Target, a DUF1376 domain-containing protein from Acinetobacter: MKDISPLIVPPLVPNLVVPPLVPPKCDLTSFHFLAIEVNNFLSSLEWISFNYVEKVAFFNLLLKSWHQIPCSSLPNDDVLLKHFSGVGQKWGKIKENVLSGWVLASDGRYYHPYVAKRALEAWLIKLNASLDANKGNEKRWNVSIDSSELLADLEEALQCLKILNPTSKTLESHVLKAIVRANKHIDNYVNLSRGDPNINKHNQTKKILNKKEDINASWERNDLTSQILESKRKN

Starting nanobody, numbered sequentially along the chain: EVQLVESGGGLVQPGRSLTLSCAASGSTLYGAIVGWYRQAPGKQRELVAAIAFVIIGYADSVKGRFTISRDNAKNSIYLQMNSLRPEDTALYYCARESTVGPDKLYWGQGTQVTVSS

This is the structural model for those sequences.
């Protein structure tokens, strides 16, 4: 007996909320390429399980999601999804299977984890470029620029990527260096701001970091992949 | 069609451990909301543990004792139950939420766990 769907209304899965897989600000409309890892994609259980119509619909949706805002997302709107899929009236029959690997998040949008991993990597590159531009403008104009919001955005994106792709070279490389460099920049700015109340800026920075720490506790309870990444970082 | 098959239930003494397995076919579990429910005699079915993508939640009564995990290669989820207590005695069900339908769960047939001296 495979599905003993009860005659009784089944209990809902309570209050397990999946947040959006990428930050809400993740806008990659200026990035024209989605990188696909060919062997991993072609051999995935999701891809090999699709018939030809489902493969067409899935691939069209995957590509369409790249320039959605946030990147990697699709609206939960059946008229739009049918249009994006490119399969016309066949959409109704196949939509549950095609969308089964997508995650419906708390913002009411579908996210695909594969595209989300690529989006986070590109988004971190974009954010780091903005941080470098702030540093360049400080030197050029001899001014101090508050990068605390940009640092919070970097930390949010880093935590998302740590969960989605714990072995990403972006986690081990320039993203970590950018965060460390920016934290030293903020500390220098606080020390140089003579006569200004430093307490409010310092407290705001600590609030942002503490808020991210609470989010991390919620996200990081248990992933075997996270344990492996932590082991590799010690080596 | 989504099919869920539980295994690993049995009779165990208090304080012992047991591992439940749920193998899925017909759809990937990777992006799904999937987990374990239990129903003791005379009580309503209650959530024990669930995975929603990479987010894991536990009922308060099992936190620290039970661990849910997913093996994507085997398209399976597991429930490691440590420090079992008599109040954990129940029929344990694997369940998966439909991604696009109304709030519909696909259920397995259940596996009995009995914790008794």
């Amino acid at each position: 007996m495979k599905d003993i769907s009860p005659l009784i209304v089944p209990p809902l899965v309570p209050n397990l909320v999946v947040p959006p897989l990428v930050p809400p600000k993740c806008d990659l409309t200026s990035f024209h390429f989605l990188a696909i890892e060919v062997n991993n994609f072609l051999s995935s259980l999701e891809w090999i399980s699709f018939n030809y119509v489902e493969k067409v619909a899935f691939f069209n949706l995957l590509l369409k999601s790249w320039h959605q805002i946030p990147c990697s997302s699709l609206p939960n709107d059946d008229v739009l999804l049918k249009h994006f899929s490119g399969v016309g009236q066949k959409w109704g029959k196949i939509k549950e299977n095609v969308l089964s690997g997508w995650v419906l998040a708390s913002d009411g949008r579908y996210y695909h984890p594969y595209v989300a991993k690529r989006a986070l990597e590109a988004w971190l590159i974009k954010l780091n470029a903005s941080l470098d531009a702030n540093k360049g403008n400080e030197k050029r104009w001899n001014v101090s620029i508050d990068s605390s919001e940009l640092l919070a955005d970097l930390e949010e994106a880093l935590q998302c990527l740590k969960i989605l792709n714990p072995t990403s070279k972006t986690l081990e490389s320039h993203v970590l260096k950018a965060i460390v460099r920016a934290n030293k920049h903020i500390d220098n700015y606080v020390n140089l701001s003579r006569g200004d109340p430093n307490i409010n800026k310092h407290n705001q920075t600590k609030k942002i970091l503490n808020k991210k720490e609470d989010i991390n506790a919620s996200w990081e309870r248990n992933d075997l992949t996270s344990q492996i990444l932590e082991s590799k970082r010690k080596n | 069609e989504v099919q869920l098959v539980e295994s690993g239930g049995g009779l165990v003494q208090p304080g012992r451990s047991l591992t439940l397995s749920c193998a899925a076919s017909g759809s990937t579990l990777y992006g799904a909301i999937v987990g374990w429910y239990r129903q003791a005699p005379g009580k309503q079915r209650e959530l024990v543990a669930a995975i929603a993508f990479v987010i894991i939640g536990y009922a308060d009564s099992v936190k620290g004792r039970f661990t849910i995990s997913r093996d994507n290669a085997k398209n399976s989820i597991y429930l490691q139950m440590n420090s079992l207590r008599p109040e954990d005695t129940a029929l344990y069900y694997c369940a998966r939420e439909s991604t696009v339908g109304p709030d519909k769960l696909y259920w397995g047939q259940g596996t009995q766990v009995t914790v008794s001296s």

Every structure and effect described here comes from comparing computer predictions, and none has been measured.

## Step 1: L105Y

Problem: Does L105Y, in CDR3, disrupt the binder's association with the target?

Solution: Yes, association is predicted to suffer, so the starting design remains the parent sequence. The binder's Leu105 has no consistent contact with the target here, yet with the larger, more polar tyrosine the binder can no longer be placed reliably. The contacts do not explain the loss.

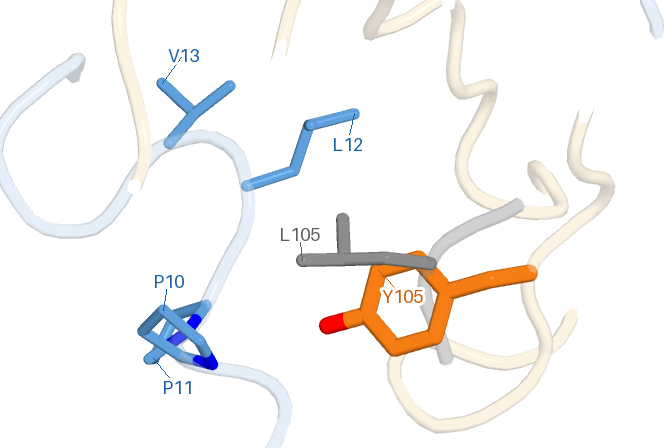
L105Y beside target Pro10, Pro11, Leu12 and Val13, with the old side chain gray, the new one orange and target residues blue. The close-ups each come from a single predicted structure, whose polar contacts are dashed; some don't hold up in repeat predictions, and the text doesn't count them.

## Step 2: E97D

Problem: Does the CDR3 variant E97D bind the target more tightly than the parent sequence?

Solution: No; predicted binding is weaker, and the swap is dropped. The binder's Glu97 only grazes target Val13, and with aspartate the binding geometry becomes uncertain. Shortening the side chain while keeping its charge probably offers nothing to this nonpolar neighbor.

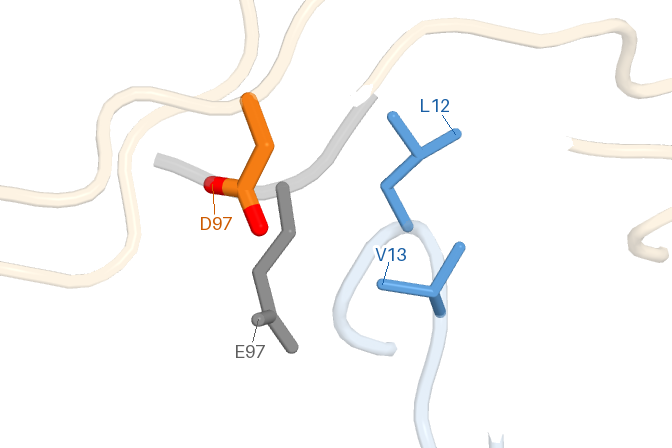
E97D with target Leu12 and Val13.

## Step 3: V54S

Problem: Is V54S, in CDR2, deleterious to binding?

Solution: No; it is predicted to be advantageous, and it enters the parent sequence. The binder's Val54 rests against target Ile163. Serine hydrogen-bonds to that residue's backbone through both its own backbone and its hydroxyl, and lies against target Pro166. A small polar residue seems to suit this accessible stretch of main chain.

The binder also shifts. Its Tyr30 gains a hydrogen bond to the backbone of target Leu164, its Ile33 and Phe53 meet target Val18 and Ile163 respectively, and its Asn75 leaves target Leu45.

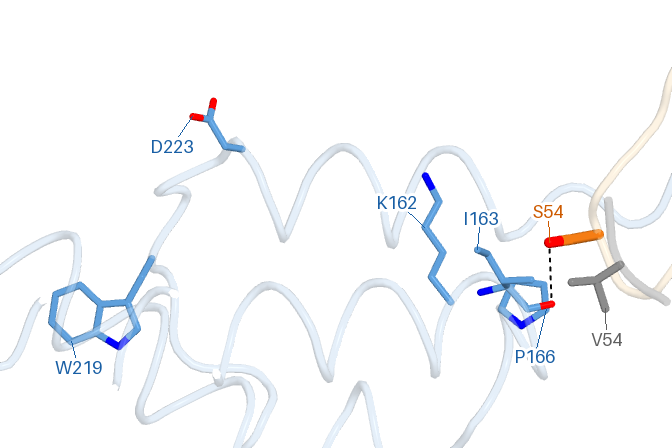
V54S with target Lys162, Ile163 and Pro166.

## Step 4: I55K

Problem: If the CDR2 variant I55K were made, would it lose grip on the target?

Solution: Yes, its grip is expected to loosen greatly, so isoleucine stays. The binder's Ile55 sits against target Leu16 and Ile163, whereas the lysine variant finds no dependable placement. Bringing a charge between these hydrophobic side chains is probably costly.

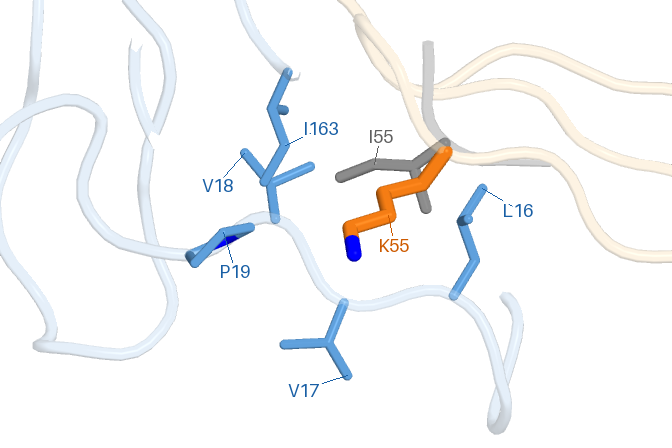
I55K, overlaid on the parent's pose, with target Leu16, Val18, Pro19 and Ile163.

## Step 5: T99W

Problem: Compare the CDR3 variant T99W with the parent sequence: which binds more tightly?

Solution: The parent does, by prediction, and is retained. The binder's Thr99 hydrogen-bonds through its backbone to target Tyr110. With tryptophan, no clear arrangement of the complex emerges. The bulky ring may keep the loop from approaching closely enough to make that bond.

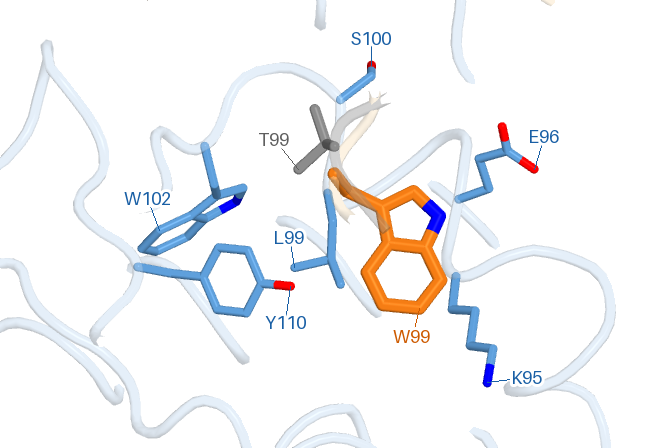
T99W with target Glu96, Leu99, Ser100, Trp102 and Tyr110.

## Step 6: P102M

Problem: Does P102M, in CDR3, disrupt association with the target?

Solution: Yes, modelled association is weakened, and proline is kept. The binder's Pro102 has no stable partner on the target, and the methionine variant cannot be positioned with confidence. No lost contact accounts for this, though proline's rigid ring may help shape the loop.

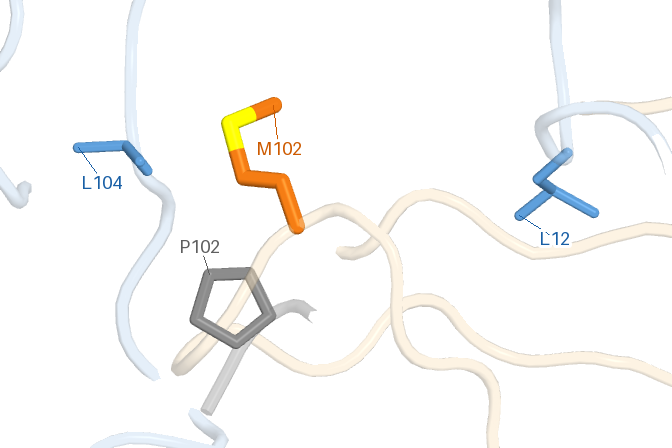
P102M with target Leu12 and Leu104.

## Step 7: E97M

Problem: Does the CDR3 variant E97M bind more tightly than the parent sequence?

Solution: Yes, it is predicted to bind far more tightly, and the swap is carried forward. The binder's Glu97 merely brushes target Leu12 and Val13. Methionine settles against Val13, while binder Ile33 gains contact with target Pro14. Since aspartate fares worse here, the likely lesson is that this hydrophobic target loop prefers a flexible nonpolar chain to an acid.

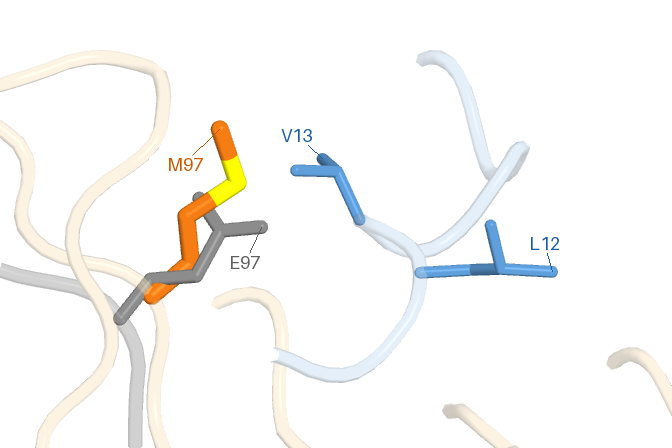
E97M with target Leu12 and Val13.

## Step 8: F53L

Problem: Is F53L, in CDR2, deleterious to binding?

Solution: No, it is computed to be neutral, and the parent sequence stands. The binder's Phe53 contacts target Val18, Leu21, Val103, Pro113, Ile163 and Leu164; leucine keeps only Leu21, Ile163 and Leu164. Meanwhile, binder Ser54 closes onto target Ile163, and binder Ile55 takes over from Ile33 against target Val18. These adjustments may offset the smaller side chain, suggesting that an aromatic ring is dispensable.

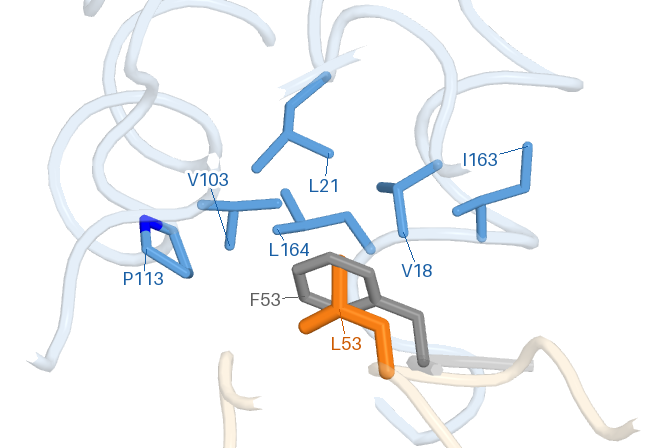
F53L with target Val18, Leu21, Val103, Pro113, Ile163 and Leu164.

## Step 9: S54Y

Problem: Would a binder carrying S54Y in CDR2 lose grip on the target?

Solution: Yes, its predicted grip loosens, and serine remains. The binder's Ser54 hydrogen-bonds to the backbone of target Ile163, a residue that tyrosine hardly reaches. Both side chains carry a hydroxyl, but tyrosine presumably holds it too far out to make the same bond.

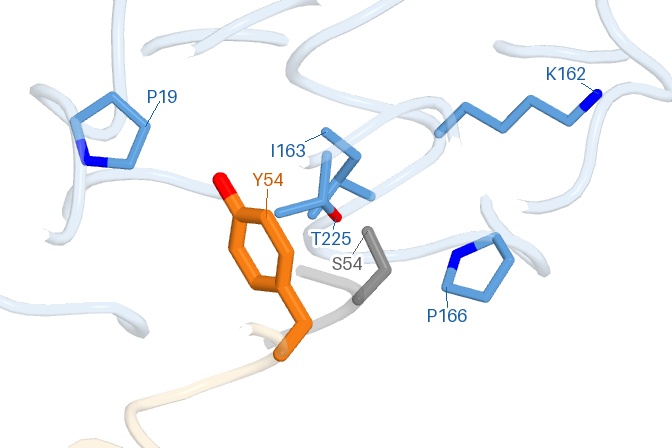
S54Y with target Lys162, Ile163 and Pro166.

## Step 10: I55W

Problem: Which binds more tightly, the CDR2 variant I55W or the parent sequence?

Solution: The parent, by a wide predicted margin, so the swap is discarded. The binder's Ile55 leans on target Ile163, while tryptophan also reaches target Val18, Pro19, Leu21 and Trp219. The binder moves, however, and despite some further gains, its Ile33 loses target Pro14 and its Phe53 loses target Val18. The large ring appears to make its contacts at the expense of the overall fit.

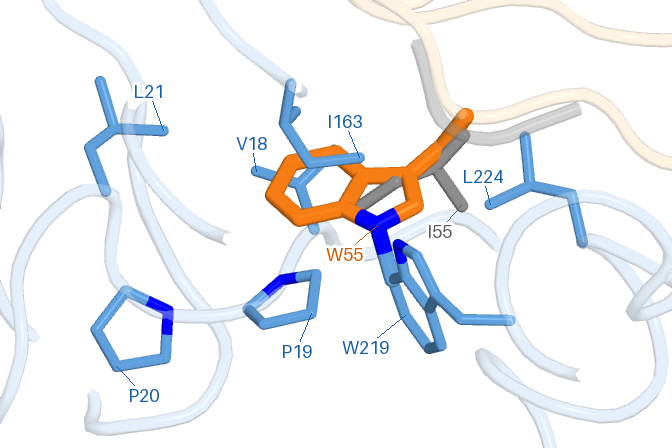
I55W with target Val18, Pro19, Leu21, Ile163 and Trp219.

## Step 11: G31A

Problem: Does G31A, in CDR1, disrupt association with the target?

Solution: No, predicted association is essentially unaffected, and the parent keeps glycine. The binder's Gly31 skims target Val103. Alanine's methyl group meets target Gly101 and Pro113, and binder Ser54 draws against target Ile163. There seems to be room for a methyl, but little reward for it.

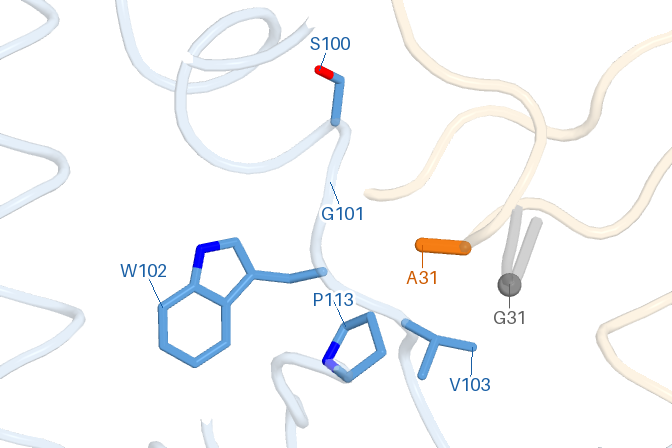
G31A with target Gly101, Val103 and Pro113.

## Step 12: D103I

Problem: Does the CDR3 variant D103I bind more tightly than the parent sequence?

Solution: No, computed binding is about the same, and the swap is not adopted. The binder's Asp103 makes only glancing contact with target Val13. Isoleucine reaches target Ile8, while binder Ser54 and Met97 add packing against target Ile163 and Pro14 respectively. Why these additions bring no benefit is unclear.

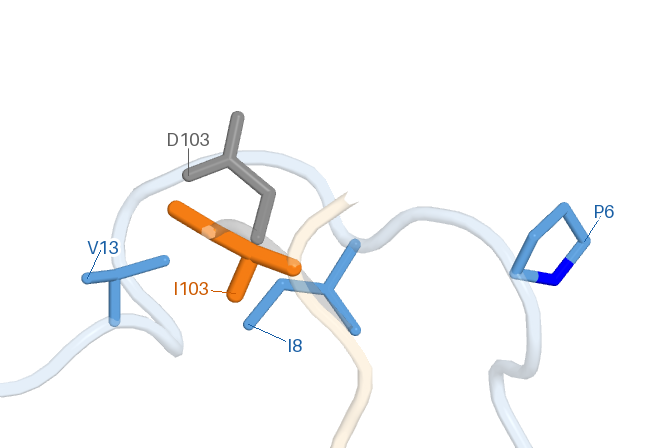
D103I with target Pro6, Ile8 and Val13.

## Step 13: G57E

Problem: Is G57E, in CDR2, deleterious to binding?

Solution: No; it improves predicted binding and joins the parent sequence. The binder's Gly57 scarcely meets target Leu16. Glutamate lies along target Pro14, Asn15 and Leu16 and hydrogen-bonds to the backbone of Asn15 and Leu16. Binder Ile33 also gains target Leu16, and binder framework residue Trp107 gains target Leu12. An acid probably works beside this largely hydrophobic loop because here it finds main-chain partners.

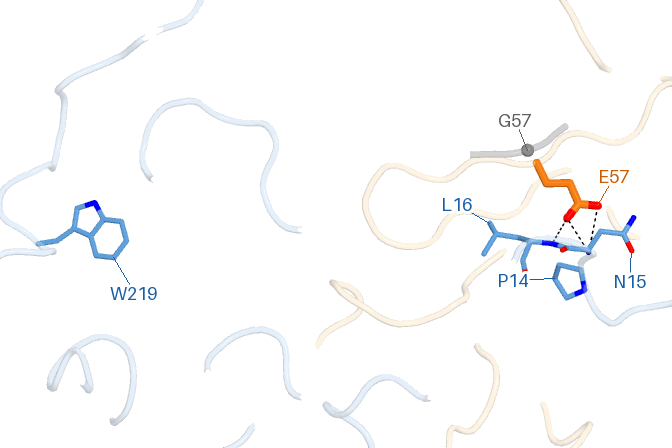
G57E with target Pro14, Asn15 and Leu16.

## Step 14: G31K

Problem: If the CDR1 variant G31K were made, would it lose grip on the target?

Solution: Yes, its modelled grip loosens sharply, and the parent is unchanged. Where the binder's Gly31 only grazes target Val103, lysine forms a salt bridge with target Glu46 and presses on target Gly101 and Pro113. CDR2 picks up contacts too, but binder Tyr30 loses its hold on target Pro113. Crowding by the long side chain may cost more than the salt bridge returns.

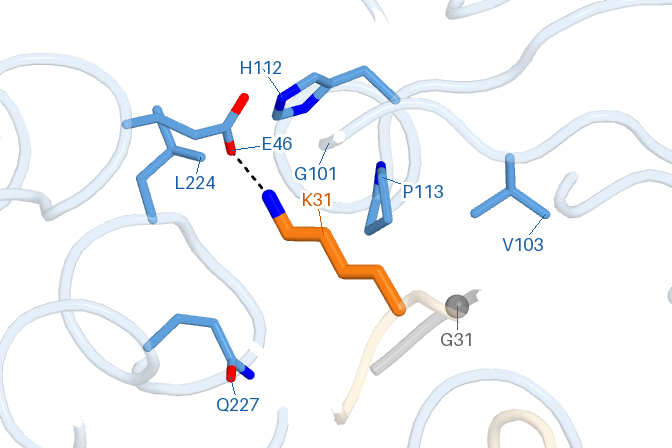
G31K with target Glu46, Gly101, Val103 and Pro113.

## Step 15: F53L+G101N

Problem: Compare F53L+G101N, which alters CDR2 and CDR3, with the parent sequence: which binds more tightly?

Solution: The variant is predicted to, and both swaps are carried forward. The binder's Leu53 again keeps target Leu21, Ile163 and Leu164 while giving up Val18, Val103 and Pro113. Binder position 101 has no lasting target contact as either glycine or asparagine.

Elsewhere, binder Ser54 gains packing on target Ile163 and a hydrogen bond to its backbone, and binder Ile55 reaches target Pro19. Binder Thr99 loses hydrogen bonds with target Leu99 and Tyr110, and binder Lys104 loses its salt bridge with target Glu96. F53L alone is neutral in an earlier parent and G101N is never tried alone, so neither swap can take the credit.

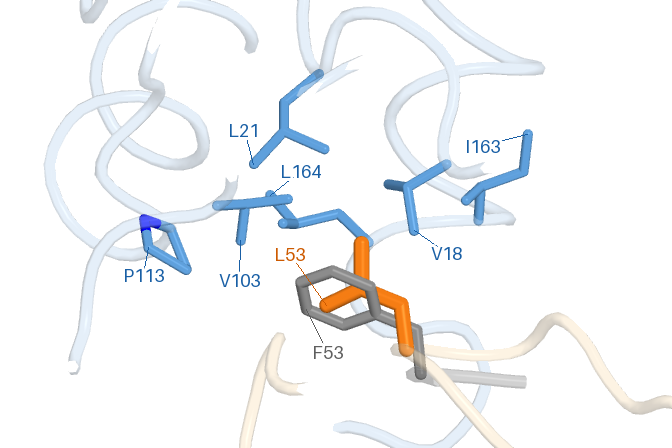
F53L with target Val18, Leu21, Val103, Pro113, Ile163 and Leu164.

## Step 16: A52W

Problem: Does A52W, in CDR2, disrupt association with the target?

Solution: Yes, computed association weakens, so alanine stays. The binder's Ala52 tucks against target Leu16. Tryptophan instead extends to target Val18, Pro19, Leu21, Val103 and Ile163, and the binder repositions. Although new contacts form elsewhere, its Ile33 and Leu47 leave target Pro14 and its Arg45 leaves target Leu12. A small residue probably lets this target loop seat better.

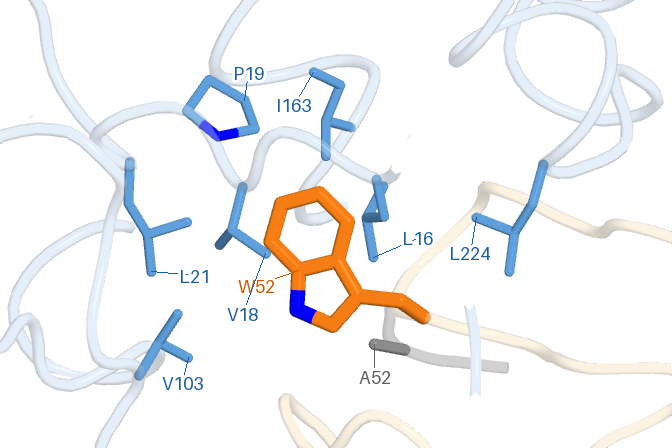
A52W with target Leu16, Val18, Pro19, Leu21, Val103 and Ile163.

## Step 17: G31V

Problem: Does the CDR1 variant G31V bind more tightly than the parent sequence?

Solution: No; binding is predicted to be weaker, and glycine is retained. The binder's Gly31 lightly touches target Val103, whereas valine contacts target Gly101, Trp102 and Pro113. Binder Leu53 and Ile55 then lose target Leu164 and Pro19 respectively, and binder Thr99 loses its hydrogen bond to the backbone of target Ser100. With alanine neutral and lysine much worse, space here seems limited to about a methyl group.

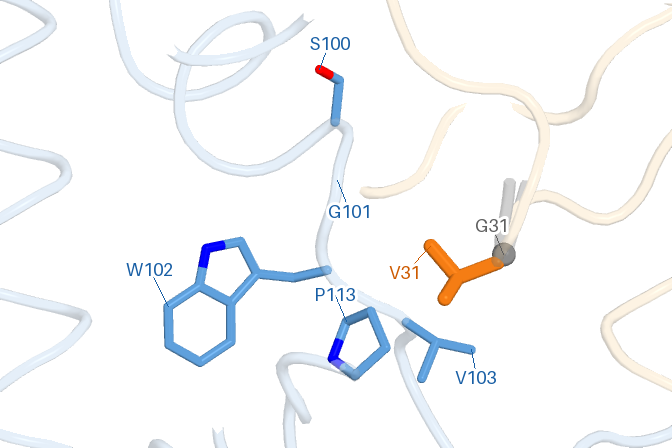
G31V with target Ser100, Gly101, Trp102, Val103 and Pro113.

## What this target wants from a binder

The best design combines F53L+V54S+G57E+E97M+G101N. Its interface is modelled with confidence, and it is predicted to bind far better than the start.

Its sequence: EVQLVESGGGLVQPGRSLTLSCAASGSTLYGAIVGWYRQAPGKQRELVAAIALSIIEYADSVKGRFTISRDNAKNSIYLQMNSLRPEDTALYYCARMSTVNPDKLYWGQGTQVTVSS

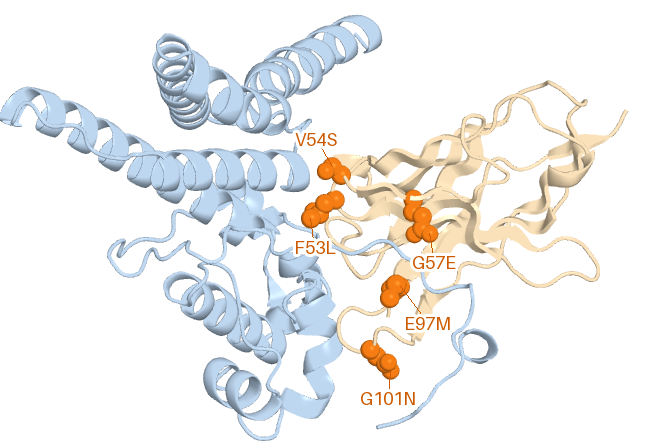
The whole final complex, with the target pale blue, the binder pale orange and side chains that differ from the start as orange spheres.

The predictions favor a mostly nonpolar surface along the target loop from Leu12 to Leu21. Binder Tyr37, Arg45, Leu105 and Trp107 surround target Leu12, binder Met97 covers target Val13 and Pro14, and binder Ile33, Ala52 and Ile55 meet target Leu16. Methionine is strongly preferred to an acid at binder position 97. At binder position 53, either leucine or phenylalanine can bridge target Leu21, Ile163 and Leu164.

Polar side chains are favored where they reach a hydrogen-bond partner, often the target's backbone: the binder's small Ser54 at target Ile163, its longer Glu57 at target Asn15 and Leu16, and its Tyr30 at target Leu164. In the binder's CDR3, Arg96 and Thr99 bond to the backbone of target Ser100, while Ser98 and Tyr106 engage Glu96 on a target helix.

Within the binder, the predictions favor keeping Pro102 and Leu105, and avoiding lysine at 55, tyrosine at 54, tryptophan at 52, 55 or 99, and side chains larger than alanine at 31. Added bulk tends to fare poorly when it unsettles neighboring contacts, even if it touches more of the target.